Replacing residues in a nanobody against a VOC family protein

The target, a VOC family protein from Bacteroidota: MKSIEVIMIPVKDRQKAKEFYLKLGYHVVIEASDPHGEPWIQMGLPEGEATISLAGFHAVVCETDNIEKEAQEFSAKGIQVGKIDDTPWGRFAWIKDLDGNGVCLHQKNS

The starting nanobody: QVQLVESGGGSVQAGGSLRLSCAASGKTSNIFLMGWFRQAPGKEREGVAALFLVNGGRYYADSVKGRFTVSLDNAKNTVYLQMNSLKPEDTALYYCAAATVEEDEDGLLGLKWYWGQGTQVTVSA

The two are predicted to dock like this:
């Protein structure tokens, strides 16, 4: 793993959390309404590349140069790694930590 | 349970423009990635543009960079694809797609993909 790209932060009320982070100086990158009251909200800082996602669970999305190699290395250490999903936006594999928090490996396309 | 409905496809002459829309409904709060794919007859489906969660959240295929723009209307839960300077090779069935992060039956996390019905774009010479 090289860097953290996204931090998914669990919140009870996404609209109130958005207002809180706006006061801290974050800006909205993505906001999509949900009729069930749980909008998709992603926020960033003006000079940072990493973002936060206001979500229902905690996770980190991390960059890797070689997702197969790292997945194999983690599996050899007894870590269960989900299937590798190939997309035009990169390759993704998910891990749960001991407490059920998410770790996502993301390999960008060359 | 995400439902996606595309609109805005049609026929246009080369050099023209079209704007595709994708309205998302259902449990959209778990969407991790949302974007546009296209498939020309006899070819594999390819990614075109996406809203992604890193570095301002936008990705474009090399073949469309500078010509296509993806955007989001926060109030309407709608993703747009603005297609400018269209070429005959852009002719395809365009799909909106979303991926959510969900547990599988074994309790492992992974992406689950949801697809729209597709909207036809035809560019004549």
């Amino acid at each position: 793993m090289k860097s953290i790209e996204v931090i998914m932060i669990p919140v009870k009320d996404r609209q109130k959390a958005k207002e809180f982070y706006l006061k801290l100086g974050y800006h909205v990158v993505i906001e999509a309404s949900d009729p069930h009251g749980e909008p998709w909200i992603q926020m960033g800082l003006p000079e940072g590349e990493a973002t936060i996602s206001l979500a229902g669970f905690h996770a980190v999305v991390c960059e890797t140069d070689n997702i197969e190699k790292e997945a194999q290395e983690f599996s050899a250490k007894g870590i269960q790694v989900g299937k590798i999903d190939d997309t035009p936006w990169g390759r993704f594999a998910w891990i749960k930590d001991l407490d059920g928090n998410g770790v996502c490996l993301h390999q960008k396309n060359s | 349970q995400v439902q996606l409905v595309e609109s805005g496809g049609g026929s246009v002459q080369a050099g023209g423009s079209l704007r595709l829309s994708c309205a998302a409904s259902g449990k959209t709060s778990n969407i991790f990635l949302m974007g546009w794919f296209r498939q020309a007859p006899g070819k594999e489906r390819e990614g075109v543009a996406a809203l992604f969660l890193v570095n301002g959240g936008r990705y474009y295929a090399d073949s469309v960079k500078g010509r296509f723009t993806v955007s989001l209307d926060n109030a309407k839960n709608t993703v747009y694809l603005q297609m400018n300077s269209l070429k005959p090779e852009d002719t395809a069935l365009y799909y909106c797609a979303a991926a959510t992060v969900e547990e599988d039956e074994d309790g492992l996390l992974g992406l689950k993909w949801y697809w729209g019905q597709g909207t036809q774009v035809t560019v004549s010479a």

Residues are numbered sequentially along each chain, not by an antibody scheme. The site spans the target's strands and loops. At the start, the nanobody's CDR1 and CDR2 loops lie against the target's W40, Q42, P88, W89, F92 and W94, while CDR3 covers a stretch that includes F57, D85, W94 and K96. All structures and effects on binding here are computed, not measured. Each round makes replacements in the current lead, initially the starting nanobody, and they carry forward only if the variant takes the lead.

Round 1. How would you rate G35R: helpful, harmful or neutral? Result: Neutral, by prediction. The binder's G35, in CDR1, has no lasting contact, whereas arginine reaches the target's P88. The nanobody also settles differently: its F52 gains the target's W89, while its F37 loses P88 and W89. The gains and losses may cancel, and the lead is unchanged.

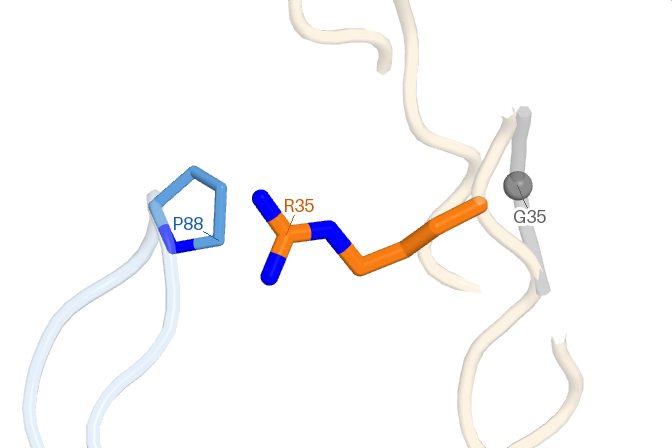
G35R near the target's P88, with the old binder laid onto the new pose; in close-ups the old side chain is gray, the new one orange and target residues blue. Throughout, dashed lines are the polar contacts of just the one model drawn; the text counts only contacts that most of the models share.

Round 2. Is this binder improved by L33R? Result: It appears not; predicted binding worsens. The binder's L33, in CDR1, rests against the target's W89. The arginine variant cannot be placed reliably, so its contacts are unknown. A charged side chain may suit this aromatic patch poorly. Leucine stays.

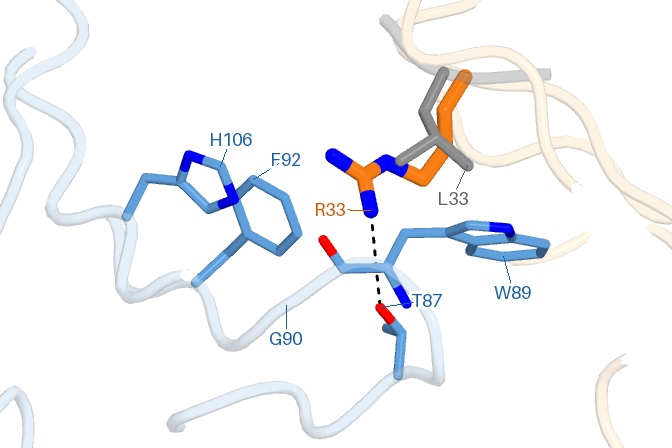
L33R with the target's T87, W89, G90, F92 and H106.

Round 3. Should L53S+L109N go into the next design? Result: Optional; predicted binding seems unaffected. In CDR2, serine gives up leucine's contacts with the target's V6 and W40 but keeps the backbone hydrogen bond to Q42. In CDR3, asparagine still meets the target's W94 but loses K96. New contacts from the binder's F52 and V54 may compensate. Neither replacement is kept.

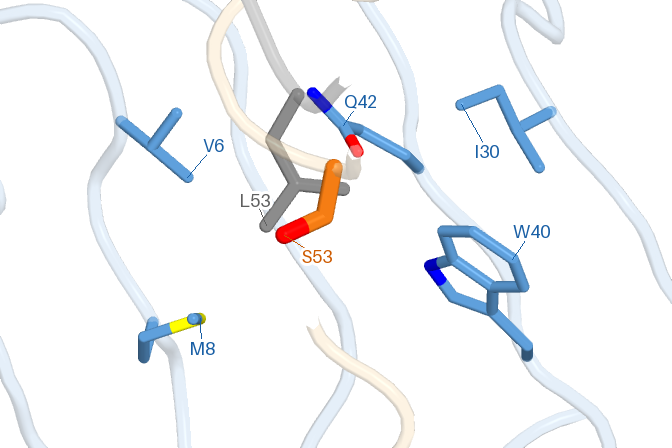
L53S with the target's V6, M8, I30, W40 and Q42.

Round 4. Does V101I+L111Y cost us anything? Result: Yes, the prediction is for weaker binding. In the lead's CDR3, V101 touches the target's F57 and W94, and L111 touches D85 and F92. Both replacements add bulk, but with no trustworthy model of the complex, neither can be singled out. The lead stands.

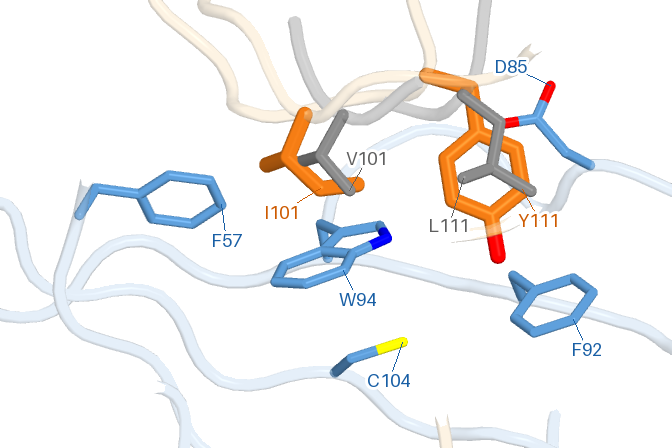
V101I+L111Y with the target's F57, D85, F92, W94 and C104.

Round 5. Is the N55P variant a stronger binder than the current lead, or a weaker one? Result: Stronger, as modelled. In CDR2, asparagine makes no consistent contact, while proline sits against the target's E5. The binder's F52 also gains the target's W89, and its L108 gains G82. Proline restricts the backbone and may hold the loop in a useful shape. This variant becomes the lead.

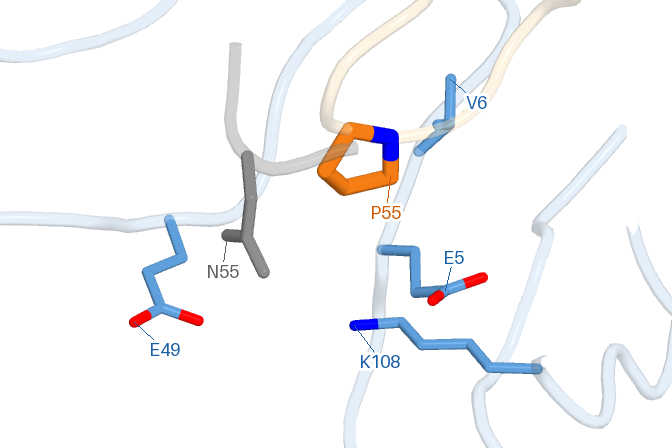
N55P with the target's E5, V6, E49 and K108.

Round 6. Does S29D+Y59H help, hurt or do neither? Result: It is predicted to help. Position 29, in CDR1, only grazes the target before and after. In CDR2, histidine keeps tyrosine's contact with the target's W89 but loses P88, including a hydrogen bond to its backbone. The binder's V54 gains the target's F92, while its W113 loses W89. These contacts do not readily explain the gain. Both replacements carry forward.

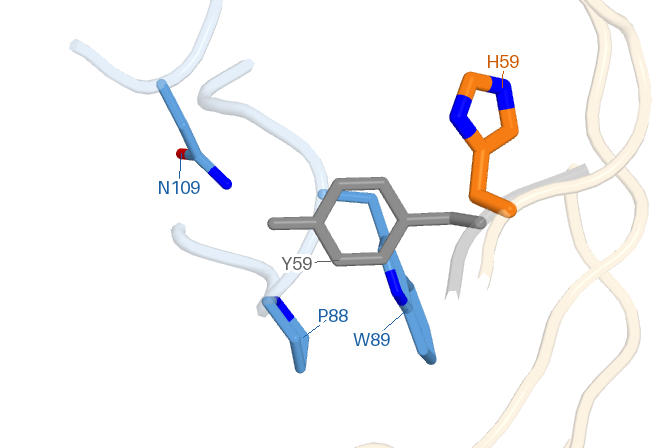
Y59H with the target's P88, W89 and N109.

Round 7. Is the lead improved by G35I+D106N? Result: It appears so in the prediction. Isoleucine reaches the target's T87, where glycine offered no side chain. Position 106, in CDR3, has no stable contact in either form. The binder's W113 gains a hydrogen bond to the target's D85, although its L33 and F37 lose W89. Isoleucine may fill spare room, but removing a negative charge could also matter. Both join the lead.

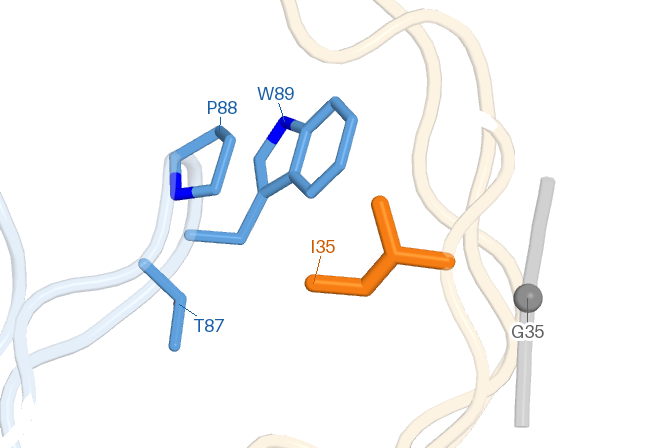
G35I with the target's T87, P88 and W89.

Round 8. Should L111F be adopted? Result: Optional; computed binding is about the same. The binder's L111 now lies against the target's D85, F92 and W94, with a backbone hydrogen bond to K83. Phenylalanine reproduces all of this, suggesting that either hydrophobic side chain serves. Leucine stays.

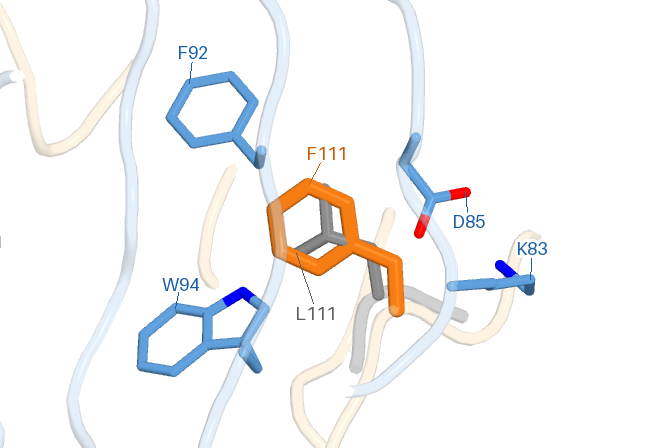
L111F with the target's K83, D85, F92 and W94.

Round 9. Does L53F+L111P cost us any binding? Result: Yes, some is predicted to be lost. Phenylalanine at 53 keeps the target's W40 but trades its M8 for its I30. Proline at 111 retains only the target's D85, losing F92, W94 and the hydrogen bond to K83. Its short ring and lack of a backbone NH make proline a plausible cause, though neither replacement is tested alone. Both are dropped.

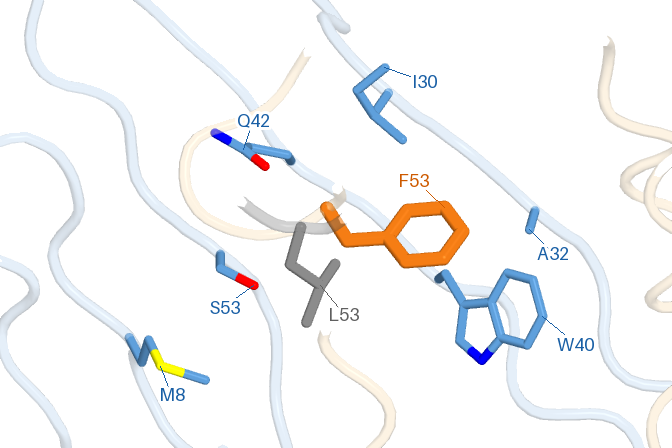
L53F with the target's M8, I30, A32, W40, Q42 and S53.

Round 10. Which better describes the F32Y variant: stronger than the current lead, or weaker? Result: Weaker, by prediction. The binder's F32, in CDR1, nestles among the target's M8, F92 and W94. Tyrosine keeps the aromatic neighbours but loses M8. Its added hydroxyl probably fits poorly in these nonpolar surroundings. Phenylalanine stays.

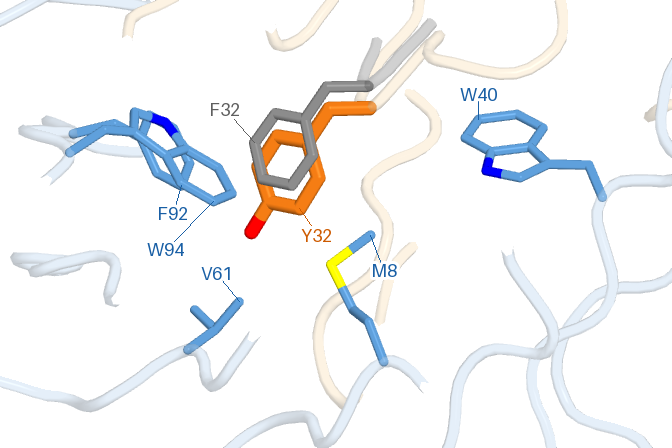
F32Y with the target's M8, W40, V61, F92 and W94.

Round 11. How would you rate A50F+L109I? Result: It is predicted to hurt badly. Phenylalanine at 50, in CDR2, meets the target's W89 as alanine did, and isoleucine keeps leucine's contacts with the target's W94, I95 and K96. The binder's F52, however, loses W89. The new ring may crowd it out, but the contacts hardly explain so large a fall. The lead stands.

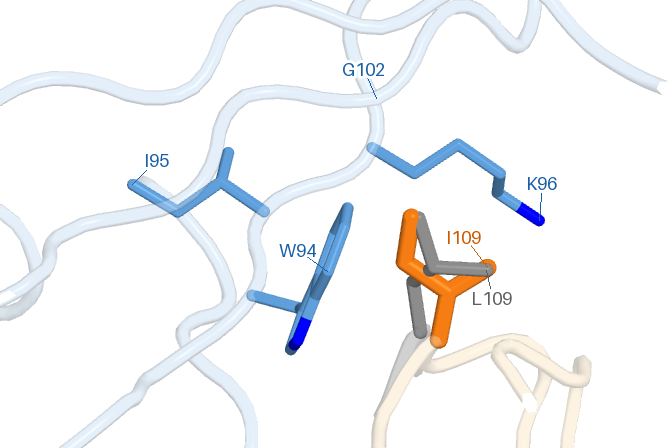
L109I with the target's W94, I95, K96 and G102.

Round 12. Is this binder improved by N30I+L53G? Result: It appears so; modelled binding strengthens. In CDR1, isoleucine settles against the target's F57, which asparagine only brushed. Glycine at 53 gives up leucine's firm contact with the target's M8 and W40. The binder's D29 gains a backbone-to-backbone hydrogen bond with the target's G56, and its F32 gains V61. Better nonpolar contact in CDR1 may be responsible, or glycine may let the loops seat more closely. The pair carries forward.

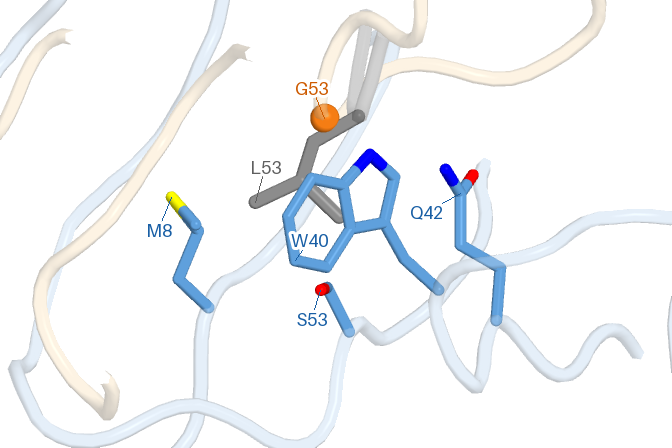
L53G with the target's M8, W40, Q42 and S53.

Round 13. Should D29N+F32I go into the next design? Result: No; it seems to undermine predicted binding. Asparagine trades the hydrogen bond with the target's G56 for a backbone bond to R14. Isoleucine keeps only the target's W94, losing M8, V61 and F92. Together with round 10, this suggests that phenylalanine fits position 32 especially well, although D29N may share the blame.

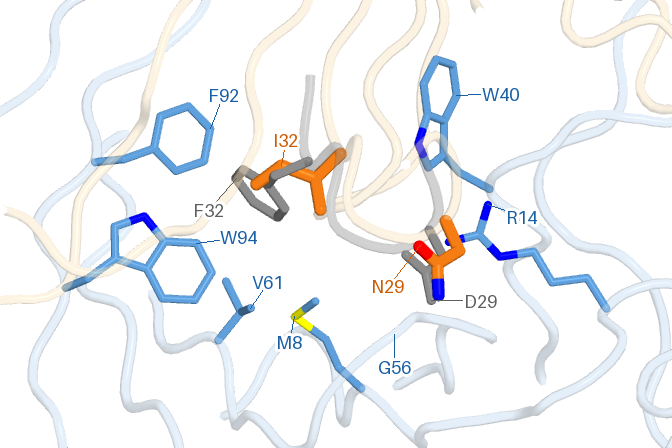
D29N+F32I with the target's M8, R14, W40, G56, V61, F92 and W94.

Round 14. Does I30M cost us anything? Result: No cost; predicted binding holds. Methionine keeps isoleucine's contact with the target's F57 and also reaches the target's G56. Either nonpolar side chain seems adequate to cover the ring, and the lead keeps isoleucine.

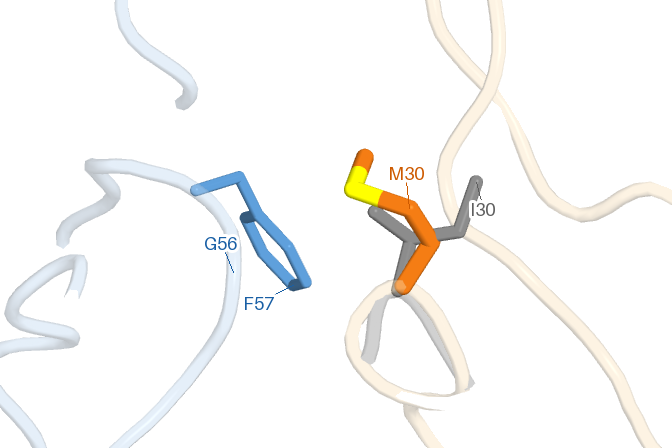
I30M with the target's G56 and F57.

Round 15. Is the G56R+R58T variant stronger than the current lead, or weaker? Result: Far weaker, as computed. In the lead's CDR2, G56 makes a backbone hydrogen bond to the target's E38, while R58 forms a salt bridge with D34 and touches H36, G37 and P39. Threonine loses that whole network, and the new arginine reaches instead toward the target's V29, L45, G48 and T51. The nanobody moves, and its D29 and I30 lose the target's G56 and F57. Lost charge pairing, added bulk or both could be responsible. The pair is discarded.

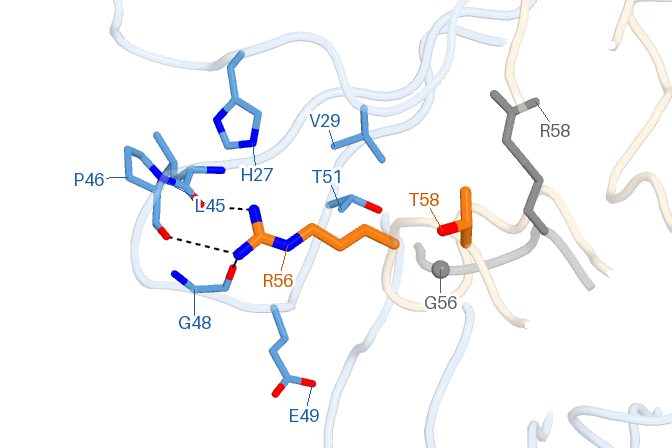
G56R+R58T with the target's H27, V29, L45, P46, G48, E49 and T51.

Round 16. Is G53Q helpful, harmful or neutral? Result: Helpful, according to the prediction. Glycine only skims the target. Glutamine extends along the target's M8 and W40 and hydrogen-bonds to the target's S53. It plausibly restores the nonpolar contact leucine once made while adding a polar tip that finds a partner. This variant takes the lead.

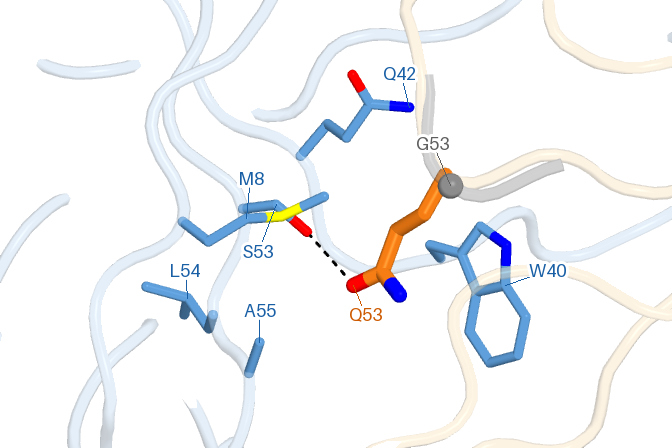
G53Q with the target's M8, W40, Q42, S53, L54 and A55.

The best design carries S29D+N30I+G35I+L53Q+N55P+Y59H+D106N. It is predicted to bind far better than the starting nanobody, and its interface is modelled with confidence.

Its sequence: QVQLVESGGGSVQAGGSLRLSCAASGKTDIIFLMIWFRQAPGKEREGVAALFQVPGGRHYADSVKGRFTVSLDNAKNTVYLQMNSLKPEDTALYYCAAATVEEDENGLLGLKWYWGQGTQVTVSA

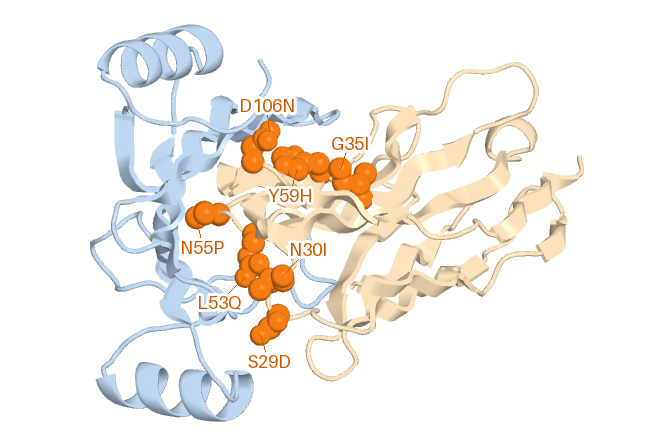
The final complex, with the target pale blue, the binder pale orange and the side chains that differ from the start as orange spheres.

What does this target want from a binder? The predictions favor nonpolar cover for its aromatic residues: phenylalanine at binder position 32 against the target's M8, V61, F92 and W94, leucine at 33, isoleucine or methionine at 30 against F57, and leucine or phenylalanine at 111. In CDR2 they favor glutamine at 53, bonding to the target's S53, and proline at 55 beside its E5. The binder's F52, V101, L109 and W113 add further cover, and its E103 pairs with the target's K96, though none of these is tested alone. The binder's D29, I35, H59 and N106 are supported only as members of pairs.

The predictions argue against arginine at binder position 33 and tyrosine at 32. They also disfavor V101I+L111Y, L53F+L111P and D29N+F32I, and most strongly A50F+L109I and G56R+R58T, so the cautious choice is to keep positions 50 and 56 small and retain arginine at 58.